User: The target is ribosomal silencing factor RsfS from Eubacteriales.

Target sequence: MDSKTMAMAAAKALYDRKGEHVDVIHVADMTIIADYMVLASGNSPIQVRALCDDLQEKMAEQGVDCIRLEGYASGRWIVCDYGDLLVHIFHKEEREFYNLERLWSDGGNVERYEG

Starting nanobody, numbered sequentially along its chain: QVQLQESGGGLVQPGGSLRLSCTASESSRNTRSMGWYRQISGKERELVARIIPIFGPPDYSDSVKGRFTITRDNTKNTVYLQMNSLKRGDTAVYYCNARGSPDDDTEDIWGQGTQVTVSS

Structure prediction before any mutation:
Amino acid sequence: MDSKTMAMAAAKALYDRKGEHVDVIHVADMTIIADYMVLASGNSPIQVRALCDDLQEKMAEQGVDCIRLEGYASGRWIVCDYGDLLVHIFHKEEREFYNLERLWSDGGNVERYEG
Amino acid sequence: QVQLQESGGGLVQPGGSLRLSCTASESSRNTRSMGWYRQISGKERELVARIIPIFGPPDYSDSVKGRFTITRDNTKNTVYLQMNSLKRGDTAVYYCNARGSPDDDTEDIWGQGTQVTVSS
């Protein structure tokens, strides 16, 4: 599965599970770390972990397994590593603190996923 | 637990330069954020510059962009802050910070601070 298709599948999984502010960011021109990043927010550590669980289930149904998972226990910032895709699931407070989408946003590489 | 040791502070004239170093006591490659904050007398501690490896380019406060450069040497567990074109308003205690591990993003580690004084 190519990186854009993975990013859109992850965005859909997070959106369908009521993740807030689901953004798909094309970062290949800015970094070698990944081609895409997907950001989403949850309102509590429990919801953030649930979003991660559902994401992993939906991606696995499509034959895509998470390579590495970081930050699950605290539920404040979970990173799901799919290689050319990195998924960031934040507690809303942590997302506001880092405000990291501003570092990559140039007005043309960010898409809000809305269904 | 990672411990942070700062060095490189001191007295410098306006327009001068300093280089701060922050060495971690053990590998900090899994730390989500590492960088520098400062406390100007009478103000709250504020971001200066930080590296968040998963997000690419360093994050600089607006007040230091173009003058300060943060770099990281993972082989030495060290983060550097090159401070050029220093102004009196840069006078502060500079603190090294490492925040978050993959499994404990509430972990927040601070150095003891190093004084930077810009004075004629």
């Amino acid at each position: 599965m190519d990186s854009k298709t993975m990013a859109m599948a992850a965005a859909k999984a997070l959106y369908d599970r009521k993740g807030e502010h689901v953004d798909v960011i094309h970062v290949a021109d800015m970094t070698i770390i990944a081609d895409y990043m997907v950001l989403a927010s949850g309102n509590s550590p429990i919801q953030v972990r649930a979003l991660c669980d559902d994401l992993q289930e939906k991606m696995a149904e499509q034959g895509v397994d998470c390579i590495r998972l970081e930050g699950y226990a605290s539920g404040r910032w979970i990173v799901c590593d799919y290689g050319d895709l990195l998924v960031h699931i934040f507690h809303k407070e942590e997302r506001e603190f880092y405000n990291l989408e501003r570092l990559w946003s140039d007005g043309g590489n960010v898409e809000r996923y809305e269904g | 637990q990672v411990q942070l040791q700062e060095s490189g502070g001191g007295l410098v004239q306006p327009g001068g330069s300093l280089r701060l170093s922050c060495t971690a006591s053990e590998s900090s490659r899994n730390t989500r954020s590492m960088g520098w904050y400062r406390q100007i007398s009478g103000k709250e501690r504020e971001l200066v510059a930080r590296i968040i490896p998963i997000f690419g380019p360093p994050d600089y406060s607006d007040s230091v962009k173009g003058r300060f450069t943060i770099t990281r040497d993972n082989t030495k567990n060290t983060v550097y802050l090159q401070m050029n074109s220093l102004k009196r308003g840069d006078t502060a205690v500079y603190y090294c910070n490492a925040r978050g591990s993959p499994d404990d993003d509430t972990e927040d580690i601070w150095g003891q601070g190093t004084q930077v004084t810009v004075s004629s």

Advisor: None of these binders has been made or tested, so every structure and outcome is a prediction.

User: The first step is D104T, in the binder's CDR3. What happens?

Advisor: Asp104 has no lasting contact with the target. The variant ranks about level, so the start remains the running best. Thr104 finds no partner either, and a salt bridge between binder Arg32 and target Glu70 disappears at no evident cost.

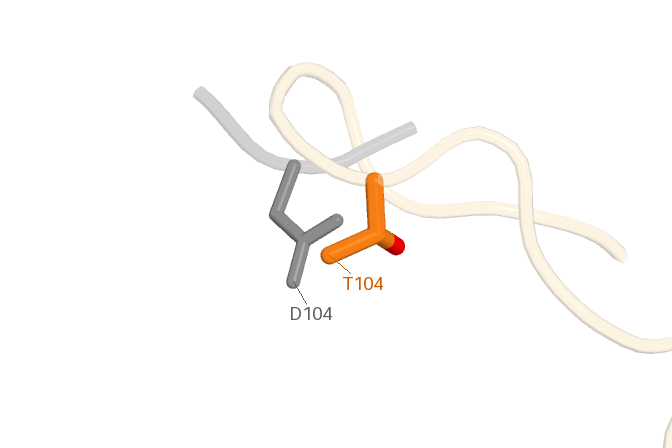
D104T, with the old side chain gray and the new one orange; target residues, otherwise blue, are too distant to appear. Here and below, any dashes link polar atoms that lie close in one sampled model; the description keeps to bonds found in a majority of the models.

User: What about F55Y in CDR2 with D105E in CDR3?

Advisor: Phe55 lies against target Met37, Trp77, His88, Leu100 and Trp104. Asp105 touches target Arg76 and hydrogen-bonds to Ser74 and the Trp77 backbone. The ranking hardly moves, and neither swap is kept. Tyr55 trades target Trp77 for Leu103 and hydrogen-bonds to Trp104, while Glu105 disengages, suggesting that the aspartate's bonds are dispensable.

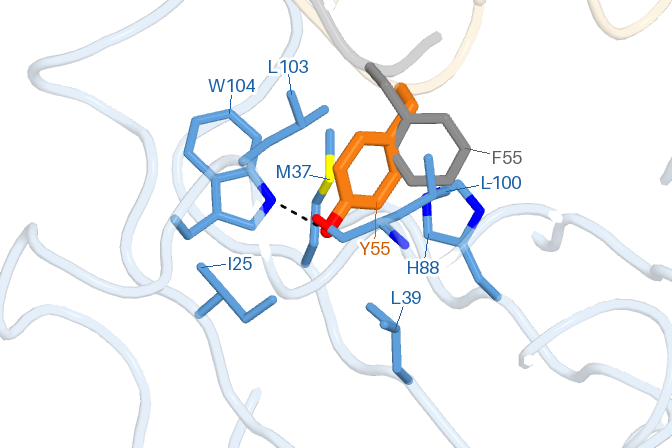
F55Y among target Met37, His88, Leu100, Leu103 and Trp104.

User: How do R50M and I54L in CDR2 fare with D105Q?

Advisor: Arg50 rests on target Tyr98 and hydrogen-bonds to its backbone, Ile54 touches target Trp77, Leu86 and His88, and Asp105 has the contacts just described. This variant ranks far lower and is dropped. It has no reliable placement on the target. Methionine's inability to replace arginine's hydrogen bond may matter, but no swap is isolated.

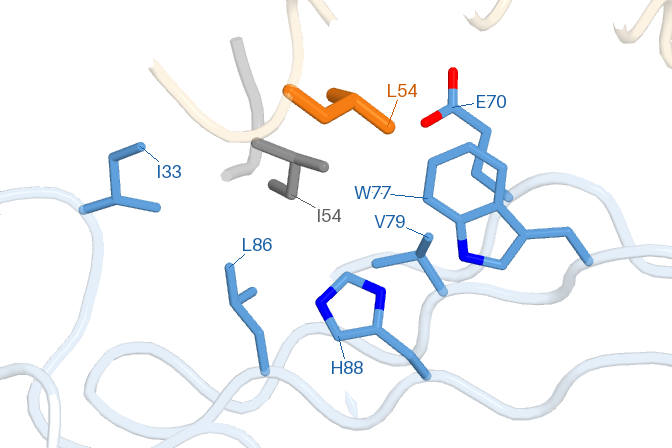
I54L near target Trp77, Val79, Leu86 and His88.

User: And I54L with S33A in CDR1?

Advisor: Ser33 only grazes target Tyr98, while Ile54 meets target Trp77, Leu86 and His88. The pair is expected to help and becomes the running best. Ala33 still grazes that tyrosine, and Leu54 shifts to target Val79. Binder Thr106 gains contact with target Arg76, while binder Asp105 loses its bond to target Trp77. Leucine's different branching may suit this nonpolar patch, though either swap could be responsible.

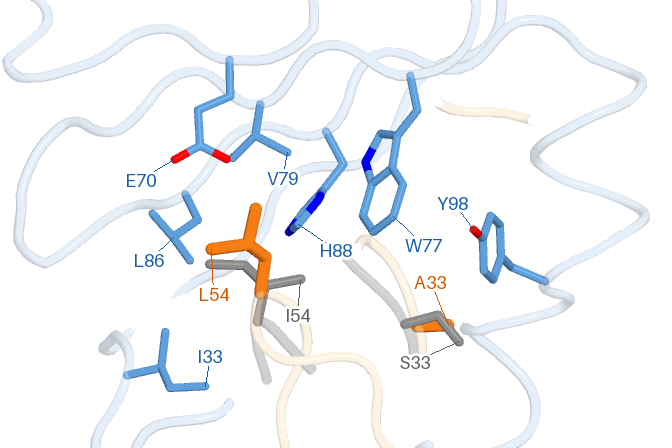
I54L and S33A with target Trp77, Val79, Leu86, His88 and Tyr98.

User: What follows from I52F in CDR2, plus R99D and T106I in CDR3?

Advisor: Ile52 touches target Trp77 and Tyr98. Arg99 forms a salt bridge with target Glu94 and leans on Phe97, and Thr106 meets target Arg76. Together the swaps are expected to hurt badly, so none stays. No dependable complex emerges. An acid facing target Glu94 is a plausible cause, but the other swaps may contribute.

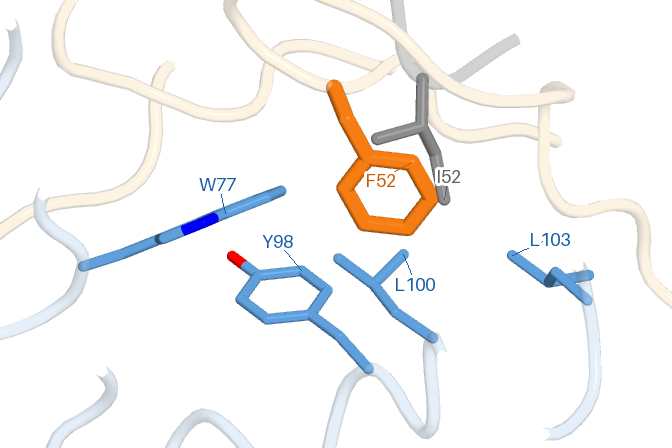
I52F beside target Trp77, Tyr98, Leu100 and Leu103.

User: Suppose R99D and T106I come with S101D, also in CDR3?

Advisor: Ser101 has no stable partner, whereas Arg99 holds target Glu94 and Phe97, and Thr106 touches target Arg76. The result ranks far below the running best and is discarded. Its binding arrangement is uncertain. The charge reversal is again a suspect, although T106I is also common to both steps.

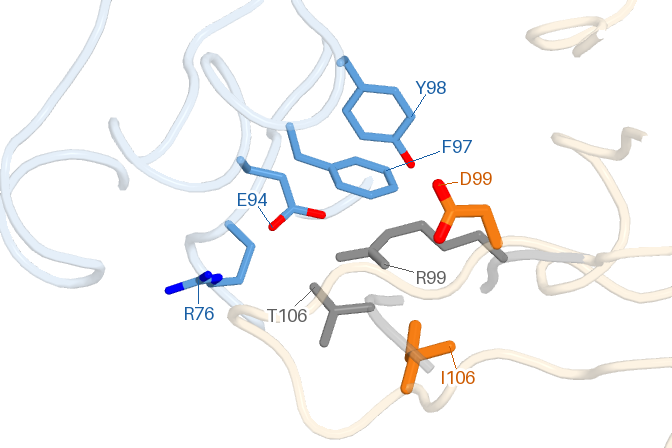
R99D and T106I laid onto the earlier design's pose, with target Arg76, Glu94, Phe97 and Tyr98.

User: What does D59Y do alone?

Advisor: Asp59, in CDR2, makes a salt bridge with target Arg102 and touches Leu103. The swap is expected to hurt greatly, so the aspartate stays. The variant cannot be placed with confidence, probably because a bulky, neutral ring cannot replace the charge pairing.

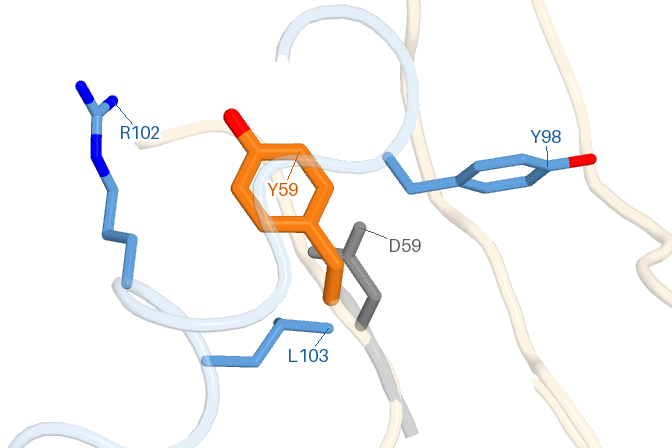
D59Y with target Tyr98, Arg102 and Leu103.

User: How about just I52F and T106I?

Advisor: Ile52 sits against target Trp77 and Tyr98, and Thr106 against target Arg76. This pair ranks much lower and is set aside. There is no trustworthy pose to explain why. Since binder Arg99 is intact, the earlier losses cannot simply be assigned to R99D.

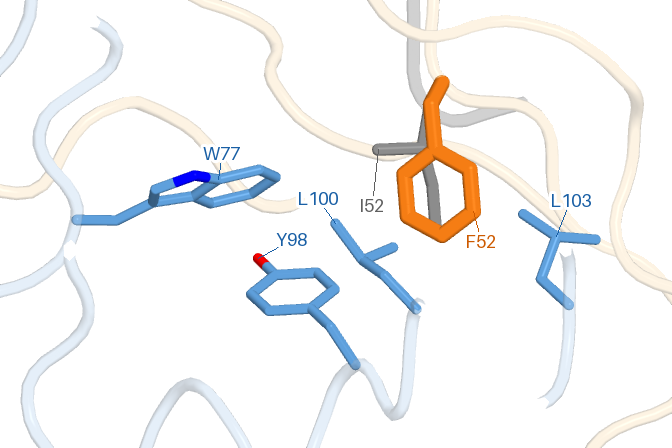
I52F and the nearby target Trp77, Tyr98, Leu100 and Leu103.

User: What comes of L54M, F55G and G56I, all in CDR2?

Advisor: Leu54 contacts target Val79, Phe55 nestles among target Met37, Leu100, Leu103 and Trp104, and Gly56 skims target Thr31 and Ile33. The trio ranks far lower, leaving the running best unchanged. No convincing interface is predicted. Removing the ring probably empties a hydrophobic site, and moving the glycine may reshape the loop, but these effects cannot be separated.

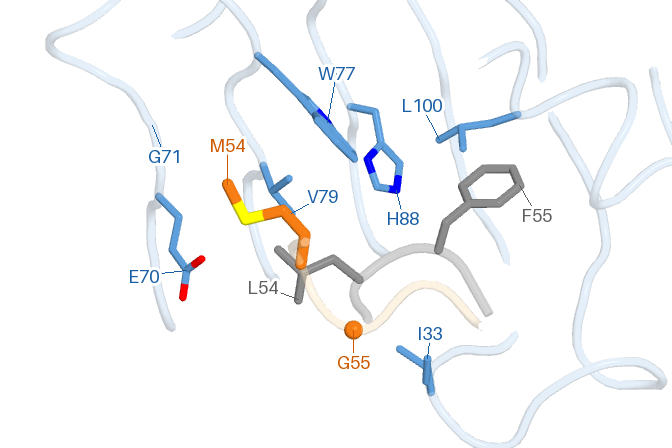
L54M and F55G with target Ile33, Trp77, Val79, His88 and Leu100.

User: And I52F combined with P57K and D104T?

Advisor: Ile52 touches target Trp77 and Tyr98, Pro57 in CDR2 touches target Trp104, and Asp104 is free. This combination ranks higher and becomes the running best. Phe52 keeps both aromatic partners and adds target Leu100 and Leu103, Lys57 spans target Leu103 and Trp104, and Thr104 stays free. Binder Arg32, Arg50 and Phe55 also gain contacts with target Tyr98, the Phe97 backbone and Ile33, respectively. Fuller hydrophobic coverage is a likely reason, though Phe52's earlier showings suggest that its companions matter.

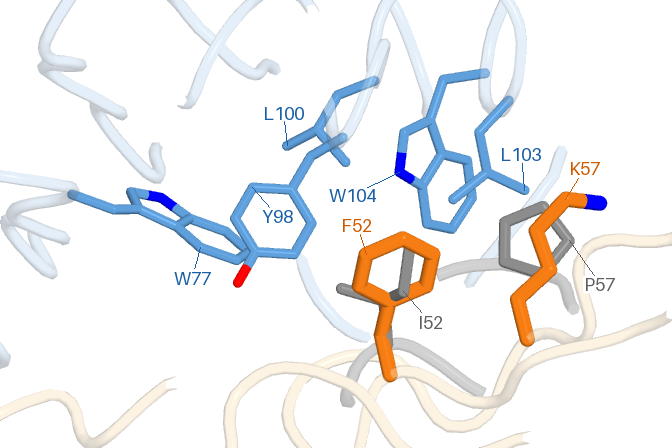
I52F and P57K with target Trp77, Tyr98, Leu100, Leu103 and Trp104.

User: What does S101D do by itself?

Advisor: Ser101 now brushes target Ser74. The swap is expected to help and is carried forward. Asp101 only skims target Gly71 and Ser74, while binder Pro102 settles against that serine and binder Arg99 comes near the similarly charged target Arg76. An acid may offset this positive charge, but such light contacts do not clearly explain the gain.

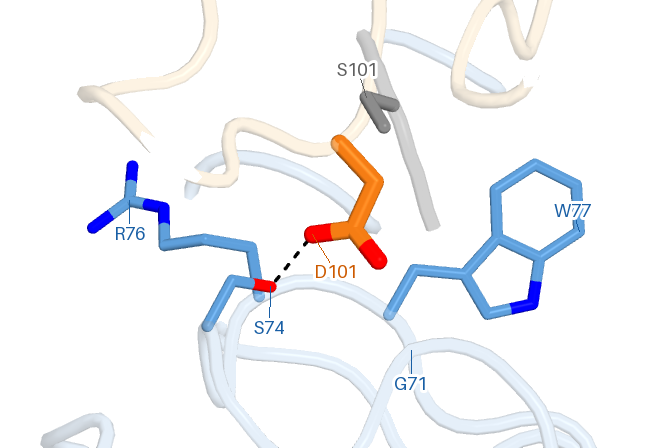
S101D near target Gly71, Ser74, Arg76 and Trp77.

User: And R99D by itself?

Advisor: Arg99 pairs with target Glu94 and lies along Phe97 and Tyr98, although target Arg76 is close. Reversing its charge is expected to hurt severely, so arginine remains. The variant has no reliable pose. Aspartate probably repels the glutamate and is too short to cover the aromatic rings.

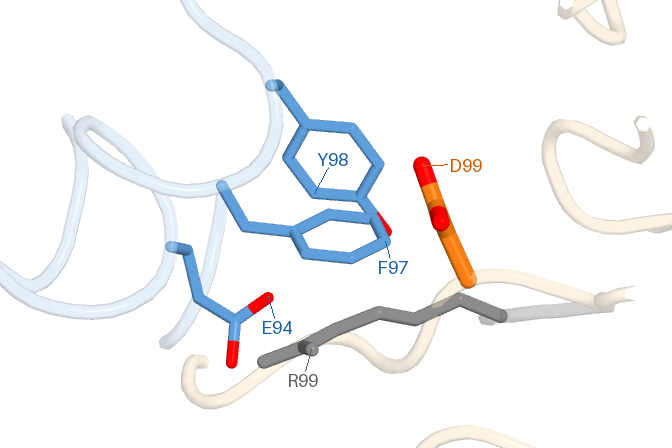
R99D laid onto the earlier design's pose, with target Glu94, Phe97 and Tyr98.

User: What happens with D105E alone?

Advisor: In the running best, Asp105 has no persistent target contact. The step is neutral and is not adopted. Glu105 is equally unattached, so the extra length probably has nothing to act on.

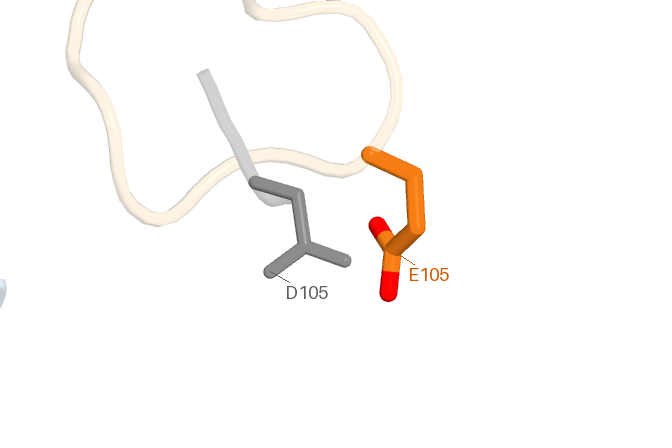
D105E with the old binder laid onto the new pose and no target residue near enough to draw.

User: How does F55Y fare alone?

Advisor: Phe55 is surrounded by target Ile33, Met37, Trp77, His88, Leu100, Leu103 and Trp104. Tyrosine ranks lower, so phenylalanine stays. Tyr55 gains a hydrogen bond to target His88 but loses Trp77. The hydroxyl may fit this largely nonpolar site less well, although the earlier neutral pairing with D105E suggests that the cost depends on context.

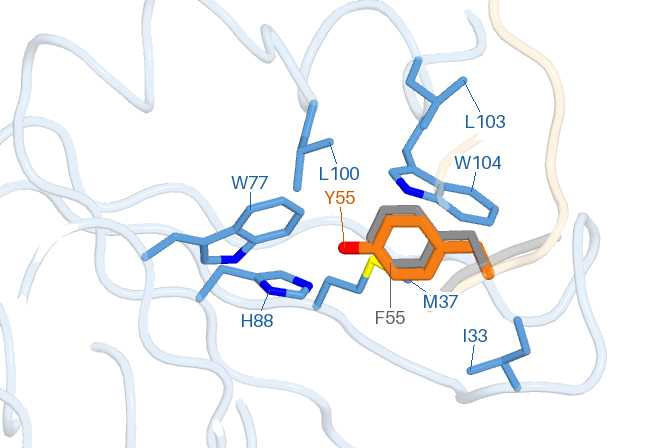
F55Y amid target Ile33, Met37, Trp77, His88, Leu100, Leu103 and Trp104.

User: What about L54I with K57R?

Advisor: Leu54 rests on target Val79, and Lys57 on target Leu103 and Trp104. These swaps are expected to hurt and are left behind. Arg57 keeps the same partners, but Ile54 leaves target Val79 and only grazes Ile33 and Trp77. That looser fit is the likelier cause and agrees with the earlier gain involving leucine, though neither step isolates it.

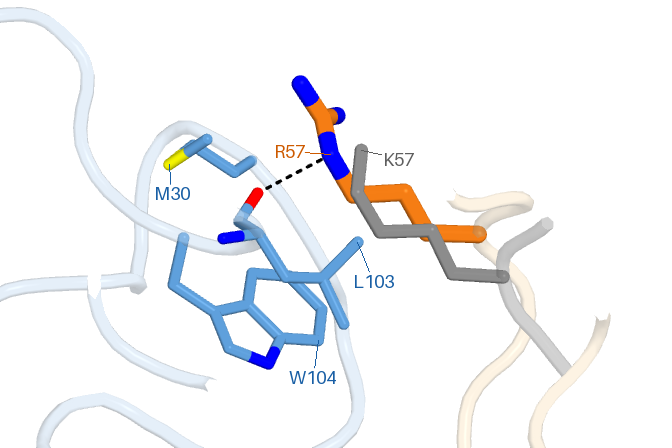
K57R beside target Met30, Leu103 and Trp104.

User: How do P102T and T106I do together in CDR3?

Advisor: Pro102 contacts target Ser74 and Arg76, while Thr106 now lacks a steady partner. The pair ranks higher, giving a new running best. Thr102 only brushes target Ser74, but Ile106 lies against target Arg76 and Glu94. Binder Asp101 closes on target Ser74, and binder Arg99 no longer crowds target Arg76. Replacing proline may let the loop accommodate isoleucine, which would fit T106I's poor showings with Pro102 present, but the credit belongs to the pair.

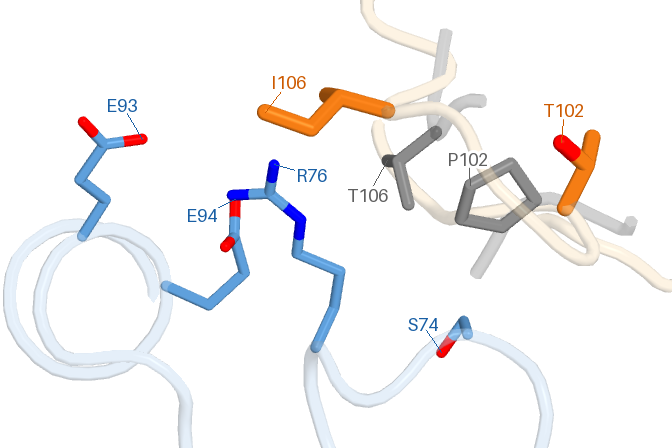
P102T and T106I with target Ser74, Arg76, Glu93 and Glu94.

User: And A33I with D101Y?

Advisor: Ala33 sits against target Tyr98, while Asp101 hydrogen-bonds to target Ser74 and touches Arg76. The variant ranks far lower, and neither swap is kept. Ile33 reaches target Trp77 and Tyr98, and Tyr101 meets target Arg76 and Glu94 and hydrogen-bonds to Tyr98. However, binder Arg32 and Arg99 both lose target Tyr98. The added bulk may displace useful contacts, and the favorable aspartate is gone too.

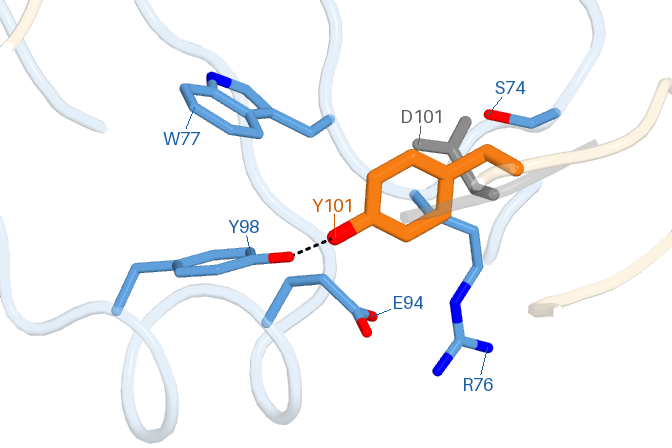
D101Y with target Ser74, Arg76, Trp77, Glu94 and Tyr98.

User: Which design is best overall?

Advisor: It is the one carrying S33A, I52F, I54L, P57K, S101D, P102T, D104T and T106I. It ranks far higher than the start, and its interface is predicted with confidence.

Final sequence: QVQLQESGGGLVQPGGSLRLSCTASESSRNTRAMGWYRQISGKERELVARIFPLFGKPDYSDSVKGRFTITRDNTKNTVYLQMNSLKRGDTAVYYCNARGDTDTDIEDIWGQGTQVTVSS

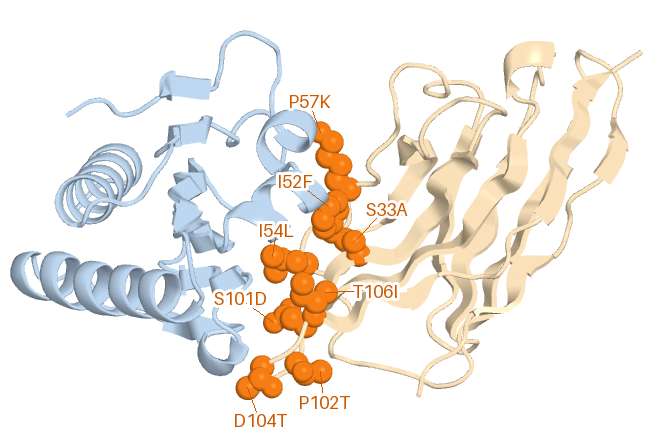
The whole final complex, with the target pale blue, the binder pale orange and side chains that differ from the start as orange spheres.

User: What does this target want from a binder?

Advisor: The predictions favor a hydrophobic CDR2 flanked by complementary charges. Binder Phe52 and Phe55 cover the target surface around Trp77, Leu100 and Leu103, with binder Leu54 on target Val79 and the long chain of binder Lys57 along target Trp104. Single swaps support an acid at binder position 59 for target Arg102, arginine at 99 for target Glu94, and aspartate at 101 near target Ser74 and Arg76.

With less certainty, they favor a small residue at binder position 33, Arg50 bonding to the target backbone, and Ile106 together with Thr102. Binder positions 104 and 105 tolerate modest changes. The predictions disfavor breaking either salt bridge, removing or hydroxylating the ring at 55, and adding bulk at 33 and 101 together, even when that creates new contacts.